# Fitting a helical minibinder to an endonuclease

The target is an endonuclease, or possibly one domain of it, and the site poses a problem of mixed chemistry. Aromatic and aliphatic side chains, which favor burial, lie among charged and polar groups that are costly to strip of water. A binder has to cover the first kind while finding partners for the second.

Target sequence: MRELPKDFAEEIYIQDYIIKPKYDKVFDLSPAVAHKLIDAGVNTGTGRSSRWFQESLNGLNRGGKDYANIVVDGSVGSGTLNAYAKLQQVRGKVLACQMVIKIVDAKQANHYLSLTNLKEFTPGWISHRIGNVPISKCEDEK

The starting design is a 79-residue minibinder with three helices: DYIAKKLIKLFRTLEPIALEVADPDDLPLIDFLAARFEGLMMEYAQAKNEEEKEKYLEQIIKNLKYLKRFIEEKEKEKQ

Backbone model:
């Protein structure tokens, strides 16, 4: 029996868009944030999705008072995960999740609007890829 | 870019057909393949050198071939 496209797509989705960028580790801290990063990563690249996550963490630390700035390198590691865990400690899990998703949505929308090519896709991207992980999902993570 | 325009045209031909033949359980797969095609097109358009460009082109073509194979398998099932 020939391998079906579903088996291939599931392997690529899991390995390239969840395991390799370490969004399974983000999932351990916040399923909703992980979902947002995965979805954005598929459409914009996991490097961009990860940088937006890291930028949000630096933006939410009150100028380094809550936790030190991390390197924004598009690679989620222990520094990134520890910073998010600290944000959760300072703000609570629900608010940390909501703020990060709002920031990633904003950066993702700005990215789409900045492209000089592929403009025919913009309405679809804004309609389907921004706000697609509603911040109300963070309430399940109390 | 001539190659990019051809790839987008092919995708726009295949995606509606895939959606027409899909069962509800197939919709997440089609969404993934469509979103991935679009992401790979962004990487292709922004590639810094010929090696990166060829790498993304190969992945785009493979992604479209899997979308086409999905359509073929679904058309056989519905006959």
């Amino acid at each position: 029996m020939r391998e079906l496209p579903k088996d291939f797509a599931e392997e690529i989705y899991i390995q390239d868009y969840i395991i390799k960028p370490k969004y399974d580790k983000v999932f351990d801290l916040s399923p909703a944030v992980a979902h947002k990063l995965i979805d954005a990563g598929v459409n914009t690249g996991t490097g961009r999705s990860s940088r937006w996550f890291q930028e949000s963490l630096n933006g939410l630390n009150r100028g380094g008072k809550d936790y030190a700035n991390i390197v924004v390198d598009g690679s989620v590691g222990s520094g990134t995960l520890n910073a998010y865990a600290k944000l959760q400690q300072v703000r609570g899990k629900v608010l940390a999740c909501q703020m990060v998703i709002k920031i990633v949505d904003a950066k993702q929308a700005n990215h789409y609007l900045s492209l000089t090519n592929l403009k025919e896709f913009t309405p679809g991207w804004i309609s389907h890829r921004i706000g697609n992980v509603p911040i109300s999902k963070c309430e399940d993570e109390k | 870019d001539y190659i990019a325009k051809k790839l987008i045209k092919l995708f726009r031909t295949l995606e509606p057909i895939a959606l027409e033949v899909a069962d509800p359980d197939d919709l997440p797969l089609i969404d993934f393949l469509a979103a991935r095609f679009e992401g790979l097109m962004m990487e292709y358009a922004q590639a810094k050198n010929e090696e990166e460009k060829e790498k993304y082109l190969e992945q785009i073509i493979k992604n479209l071939k899997y979308l086409k194979r999905f359509i073929e398998e679904k058309e056989k099932e519905k006959q």

No binding measurements enter this account; every structure and effect is a prediction. Each mutant is built from the best design so far, called the baseline, and compared with it. Mutations are always in the binder.

## Mutant 1

Phe11→Gln changes a helix 1 residue with no steady target contact, while Ala45→Ser changes a helix 2 residue that grazes the target's Asn117. The pair is computed to be favorable and enters the baseline.

Gln11 stays out of the interface, but Ser45 hydrogen-bonds to Asn117. A small hydroxyl suits a polar loop residue, so this is a plausible source of the gain, although the two mutations are not tested apart.

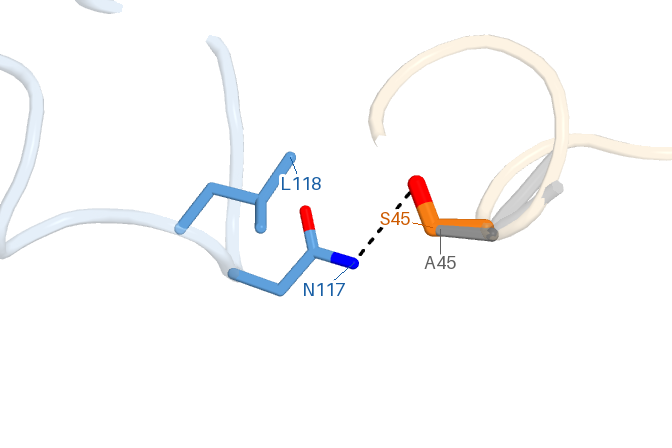
Ala45→Ser beside Asn117 and Leu118, with the old side chain in gray, the new one in orange and target residues in blue. These views use one predicted model apiece and draw its polar contacts as dashes; a bond that most other predictions lack is treated as absent in the text.

## Mutant 2

Ala22→Glu lies in a loop and Tyr56→Trp in helix 3, and neither original residue has a steady partner on the target. The predicted effect is negative, so both are dropped.

The new side chains also miss the target, though the binder's Leu29 now rests against the target's Ala9. These contacts do not explain the loss.

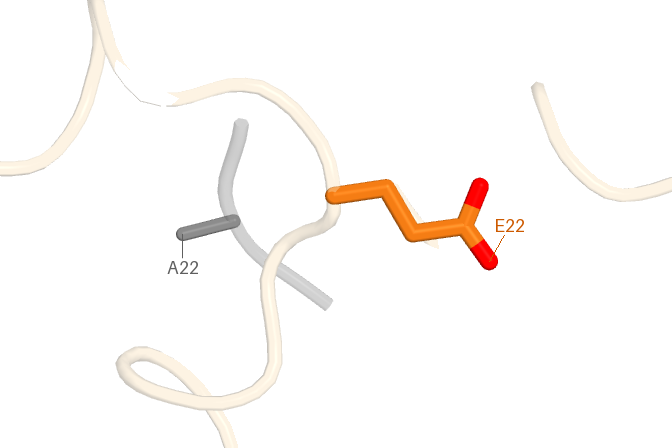
Ala22→Glu, with the old binder laid onto the new pose and no target residue close enough to draw.

## Mutant 3

The mutations are Met41→Leu, Gln46→Glu and Arg69→Met. On the target, Met41 brushes Leu118, Gln46 hydrogen-bonds to Arg48, and Arg69 lies against Pro5 and Phe8. The modelled interaction gets stronger, and this mutant becomes the baseline.

Leu41 packs against the target's Leu118 and Phe121, Glu46 forms a salt bridge with Arg48, and Met69 keeps only the Pro5 contact. A branched hydrocarbon on a nonpolar patch and an acid facing arginine are both sensible matches, and either could contribute.

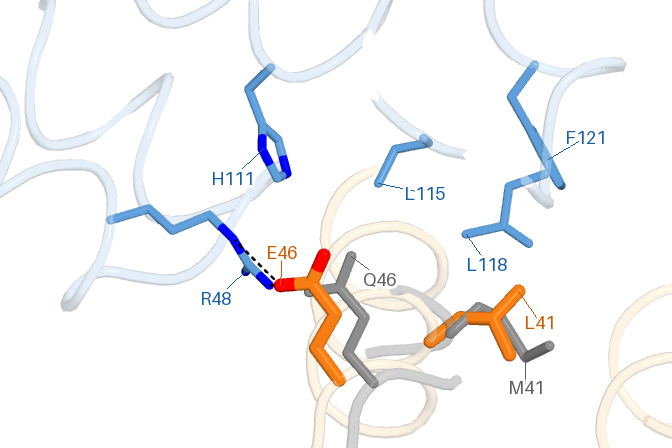
Gln46→Glu and Met41→Leu with the target's Arg48, His111, Leu115, Leu118 and Phe121.

## Mutant 4

Arg12→Tyr replaces a helix 1 residue salt-bridged to the target's Glu120. Ala35→Pro replaces a helix 2 residue whose backbone hydrogen-bonds to the target's Asn43. Together they are expected to hurt, and the baseline stands.

Tyr12 trades the salt bridge for packing on Phe121. Pro35 keeps the backbone bond and touches the target's Val42 and Arg129, but the binder's Asp31 loses Arg129 and its Glu38 loses Phe121. Broken ion pairs may be responsible, as may proline, which lacks the amide hydrogen that a helix relies on.

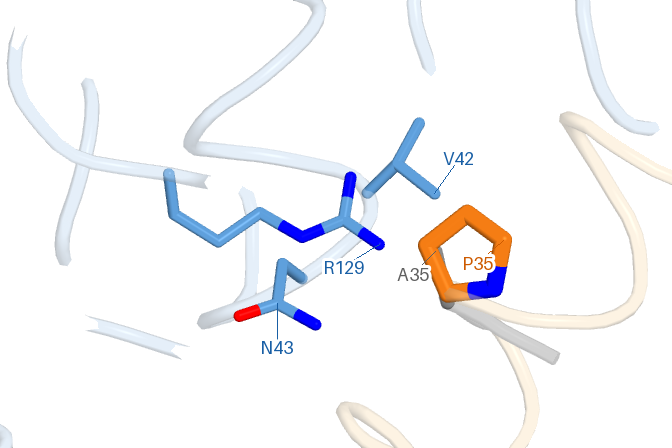
Ala35→Pro near the target's Val42, Asn43 and Arg129.

## Mutant 5

Leu19→Ala, Leu29→Phe and Leu33→Met replace three leucines. Only Leu29, in helix 2, reaches the target, lightly touching Ala9. The result is a predicted gain, and all three carry forward.

Phe29 spreads across the target's Pro5, Lys6 and Ala9. Met33 just reaches Phe8 and Ala9, while Ala19 makes no steady contact. The broader ring probably covers this helix face better than leucine does, though its share of the gain is not isolated.

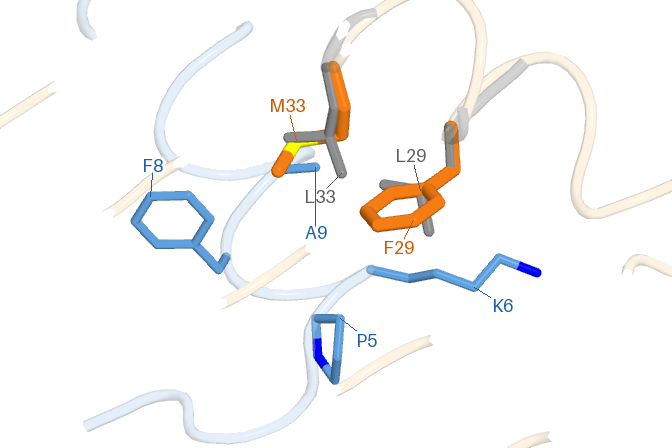
Leu29→Phe and Leu33→Met beside the target's Pro5, Lys6, Phe8 and Ala9.

## Mutant 6

Leu10→Phe and Ile61→Leu alter residues away from the interface. Gly39→His adds a side chain where helix 2 skims the target's Val42, Asn43 and Thr44. This combination is computed to be unfavorable and is set aside.

Phe10 and Leu61 stay clear of the target. His39 presses on the target's Asn43, Thr44 and Gly45, and the binder's Tyr66 gains a hydrogen bond to Glu3. However, the binder's Met42 loses Thr44 and Arg48, and its Arg36 loses a hydrogen bond to Tyr17. The ring may be crowding a close approach.

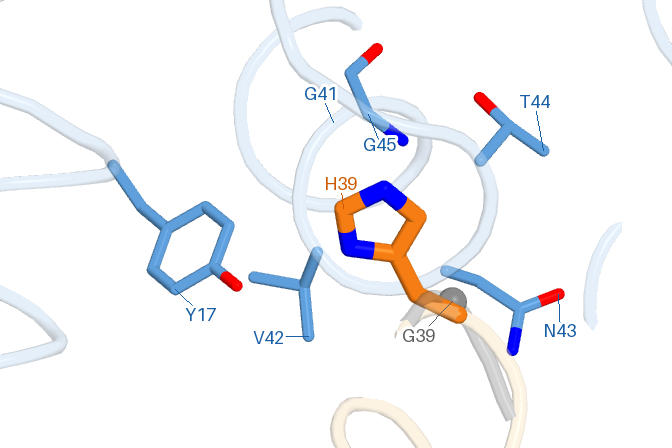
Gly39→His with the target's Tyr17 and Gly41 through Gly45.

## Mutant 7

Gly39→His, at the same close approach, comes with Ile3→Leu in helix 1 and Asn49→Thr in a loop, both without steady target contacts. The modelled interaction gets weaker, and none is kept.

Leu3 and Thr49 remain uninvolved, while His39 packs as before and hydrogen-bonds to the backbone of the target's Gly45. The binder's Met42 picks up Leu118 but leaves Thr44, Arg48 and Tyr112. The new bond apparently does not make up for that shift.

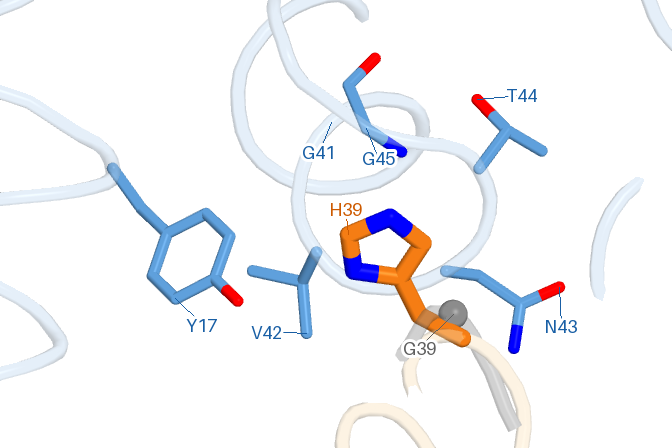
Gly39→His near the target's Val42, Asn43, Thr44 and Gly45.

## Mutant 8

Leu10→Phe, off the interface, and Gly39→His, facing the target's Val42 to Thr44, are joined by Glu73→Gln in helix 3. Glu73 lightly touches the target's Leu4 and Pro5. The predicted loss is large, leaving the baseline unchanged.

Phe10 and Gln73 behave like the residues they replace. His39 again occupies the target's Asn43 to Gly45, and the binder's Met42 gives up Arg48 and Tyr112. Crowding fits this pattern, but the contacts do not explain why the loss is larger here.

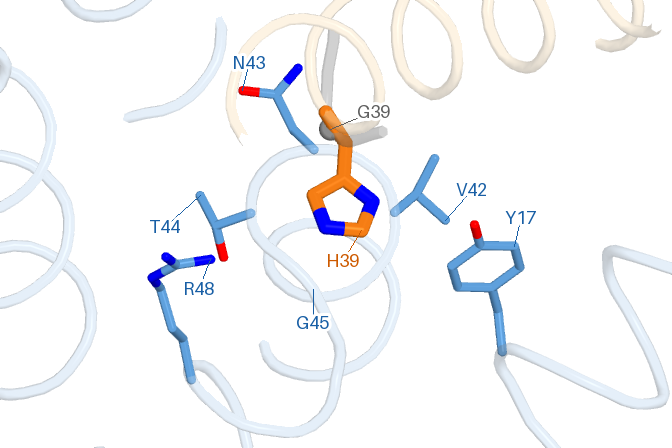
Gly39→His with the target's Val42 through Gly45 and Arg48.

## Mutant 9

This mutant combines Asp26→Glu, Met42→Tyr and Met69→Tyr. Asp26 forms a salt bridge with the target's Lys6, Met42 nestles among Thr44, Arg48, His111, Tyr112 and Trp125, and Met69 grazes Glu3 and Pro5. The predicted effect is strongly negative, and the mutant is discarded.

Glu26 hardly reaches Lys6, and Tyr69 packs on Leu4 and Pro5. Tyr42 keeps His111 but otherwise moves to Leu115 and Leu118, while the binder's Glu46 exchanges its Arg48 salt bridge for a hydrogen bond to Asn117. A rigid ring may not fit where methionine can bend, and the lost ion pairs may add to the cost.

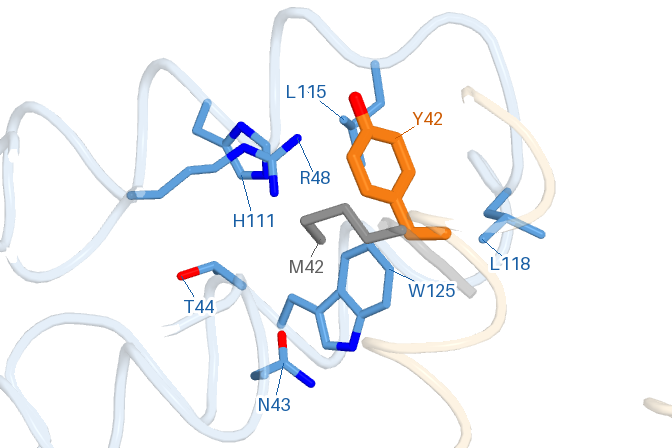
Met42→Tyr among the target's Thr44, Arg48, His111, Leu115, Leu118 and Trp125.

## Mutant 10

The mutations are Asp31→Leu, Ser45→Lys and Glu73→Asp. Asp31 pairs with the target's Arg129, Ser45 now only brushes Asn117 and Leu118, and Glu73 grazes Leu4 and Pro5. The computed effect is roughly neutral, so the baseline stays.

Leu31 has no steady target contact. Lys45 packs on Asn117 and Leu118 and hydrogen-bonds to the Asn117 backbone, and Asp73 finds a salt bridge with the target's Arg2. Meanwhile the binder's Glu38 loses packing on Trp125 and its Met42 loses Arg48. Gains and losses may simply cancel.

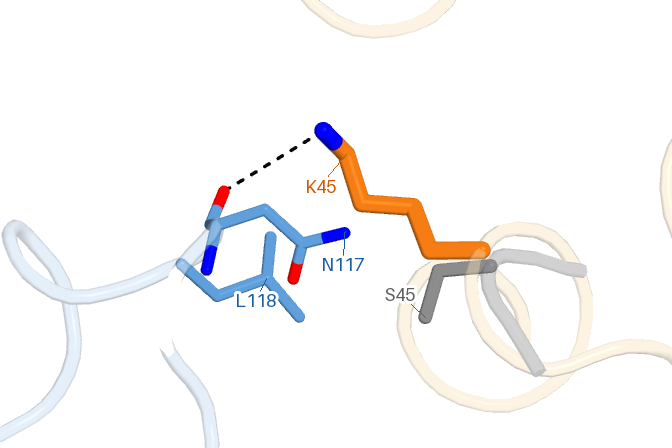
Ser45→Lys beside the target's Asn117 and Leu118.

## Mutant 11

Arg36→Ile replaces a residue that lies along the target's Ile12 and Tyr17 and hydrogen-bonds to the tyrosine. Phe70→Ile replaces a ring resting on the target's Pro5. The pair is expected to hurt considerably and is not retained.

Ile36 touches the target's Tyr13, Tyr17 and Val42 but cannot supply the hydrogen bond, and Ile70 shifts to Lys6. The binder's Phe29 slides from Pro5 toward Glu10 and Tyr13, and its Asp31 loses Arg129. The shorter side chains seem to let the binder slip along the target helix.

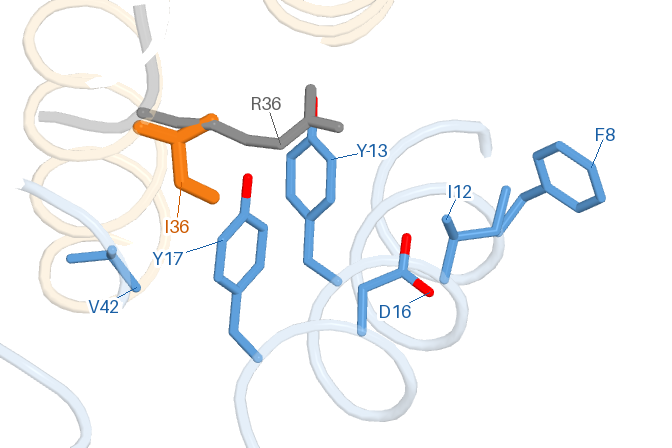
Arg36→Ile with the target's Ile12, Tyr13, Asp16, Tyr17 and Val42.

## Mutant 12

Met33→Glu puts a charge on a residue that skims the target's Phe8 and Ala9. Glu43→Gln neutralizes a residue salt-bridged to the target's Arg48. The modelled interaction gets much weaker, and neither mutation survives.

Glu33 sits on Ala9, which offers it no countercharge, and Gln43 only brushes the target's Thr44 and Gly45. The binder's Asp31 also loses Arg129, and its Met42 loses Arg48. Adding an acid at a nonpolar surface and removing one beside arginine could each be costly.

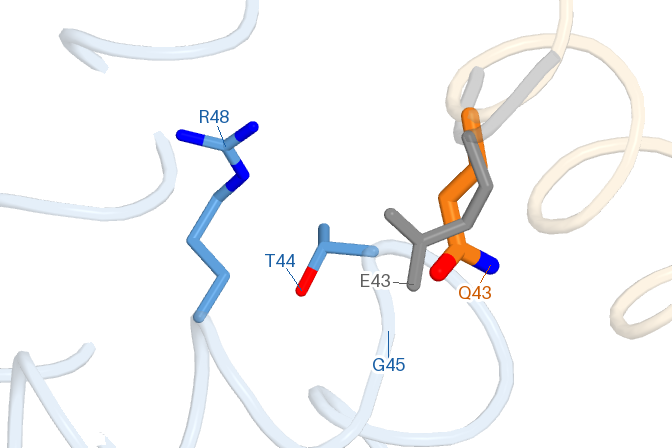
Glu43→Gln near the target's Thr44, Gly45 and Arg48.

## Mutant 13

Ile3→Leu, away from the target, is paired with Gly39→His, which faces the target's Val42 to Thr44. The two are computed to be strongly unfavorable and are dropped.

Leu3 makes no steady contact and His39 packs on the target's Asn43 to Gly45. The binder's Met42 again exchanges Thr44, Arg48 and Tyr112 for Leu118. Mutant 7, which also carries Asn49→Thr, loses less and has a His39 hydrogen bond absent here, though the link is uncertain.

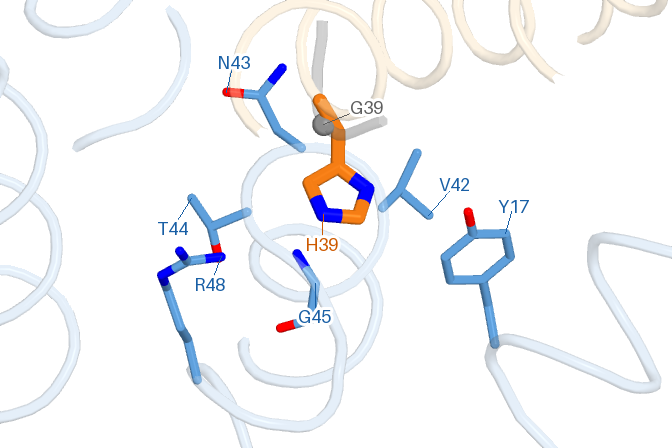
Gly39→His beside the target's Asn43, Thr44, Gly45 and Arg48.

## Mutant 14

Ala4→Gln lengthens a helix 1 residue with no steady target contact, and Gly39→His replaces the glycine skimming the target's Val42 to Thr44. A predicted loss follows, and the baseline holds.

Gln4 reaches the target's Leu118, and His39 adds the Gly45 backbone bond to its usual packing. Yet the binder's Met42 loses Thr44, Arg48 and Tyr112. That this recurs with different accompanying mutations points toward the histidine.

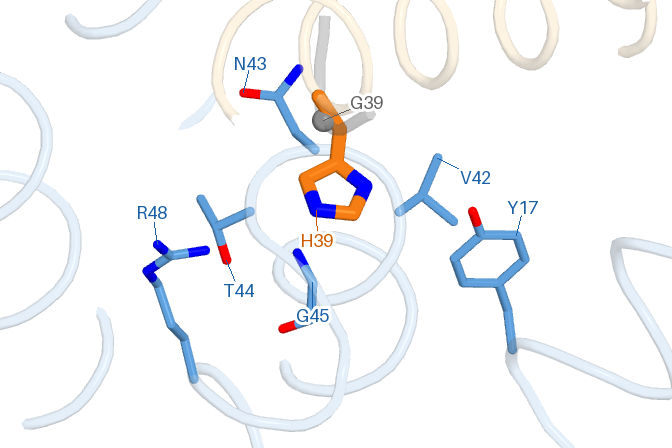
Gly39→His with the target's Tyr17, Val42 through Gly45, and Arg48.

## Mutant 15

Asp26→Tyr, Phe29→Trp and Tyr66→Ser all face one target helix. There Asp26 pairs with Lys6, Phe29 covers Pro5, Lys6 and Ala9, and Tyr66 rests on Pro5 and Phe8. The predicted effect is sharply negative, so none carries forward.

Tyr26 touches Lys6 without a salt bridge, Trp29 extends to the target's Glu10 and Tyr13 but leaves Pro5, and Ser66 keeps only Phe8. The binder's Asp31 loses Arg129 too. Extra ring area probably cannot repay the broken ion pairs and the reduced cover over Pro5.

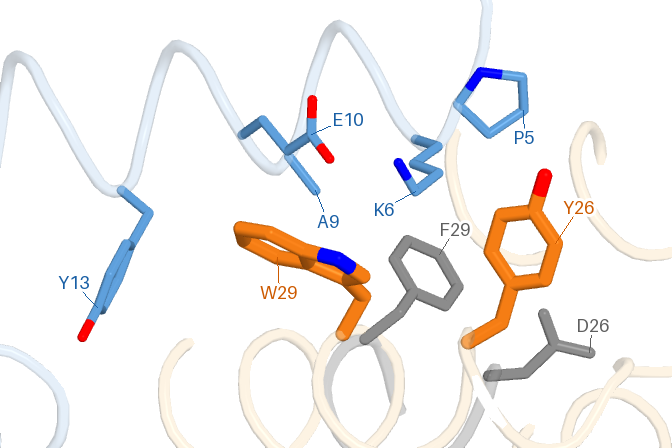
Phe29→Trp and Asp26→Tyr with the target's Pro5, Lys6, Ala9, Glu10 and Tyr13.

## Mutant 16

Gly39→His, opposite the target's Val42 to Thr44, comes with Glu73→Gln, whose original side chain grazes the target's Leu4 and Pro5. The pair is expected to hurt greatly and is not adopted.

Gln73 keeps those light contacts, and His39 packs as before, with the Gly45 backbone bond. The binder's Met42 loses Thr44 and Arg48, and its Asp31 loses Arg129. Histidine at 39 is never tested alone, but every mutant carrying it fares worse and separates Met42 from Arg48, suggesting too little room.

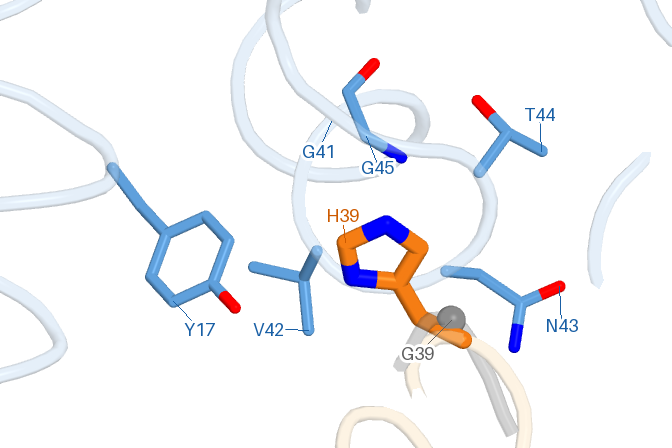
Gly39→His near the target's Tyr17, Gly41, Val42, Asn43, Thr44 and Gly45.

## The best design and what the target wants

The best design is mutant 5, which carries Phe11→Gln, Leu19→Ala, Leu29→Phe, Leu33→Met, Met41→Leu, Ala45→Ser, Gln46→Glu and Arg69→Met. Its computed interaction is far more favorable than that of the starting design, and its interface is predicted with confidence.

Final sequence: DYIAKKLIKLQRTLEPIAAEVADPDDLPFIDFMAARFEGLLMEYSEAKNEEEKEKYLEQIIKNLKYLKMFIEEKEKEKQ

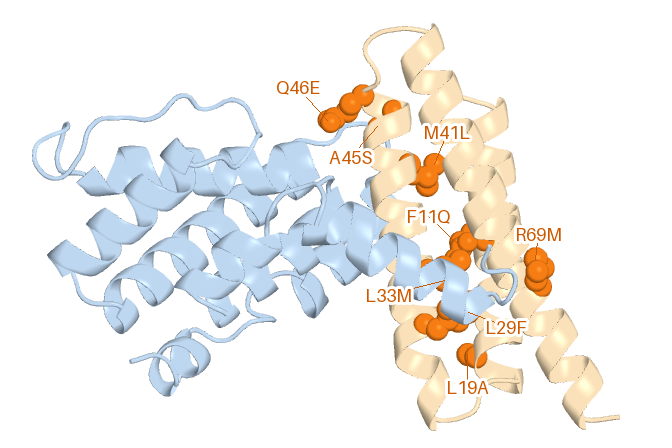
The whole final complex, with the target in pale blue, the binder in pale orange and side chains that differ from the start as orange spheres.

The predictions favor an interface carried by binder helix 2, with well-fitted nonpolar side chains. Phe29 covers the target's Pro5, Lys6 and Ala9, and Phe32, never varied, spans Ala9, Ile12, Tyr13, Tyr17 and Val42. Flexible Met42 reaches the target's Thr44, Arg48, His111, Tyr112 and Trp125. The binder's Leu41 and Ile8 meet Phe121, while its Tyr66 and Phe70 lay aromatic rings over Pro5.

Around this packing, the models favor matched polar groups. The binder's Asp26 pairs with the target's Lys6, its Glu43 and Glu46 with Arg48, and its Arg12 with Glu120. Its Asp31 pairs with Arg129, though one mutant gives this up at little net predicted cost. The binder's Arg36 hydrogen-bonds to Tyr17, and its Glu38 to Asn43 and Trp125.

Because mutations come in groups, the warnings are inferences. The predictions argue against proline at binder position 35, acid at 33, larger rings at 29 or 42, shorter side chains at 36, 66 or 70, and loss of the acid at 43. Most consistently, they favor glycine over histidine at 39, where leaving space appears to preserve the packing of the binder's Met42.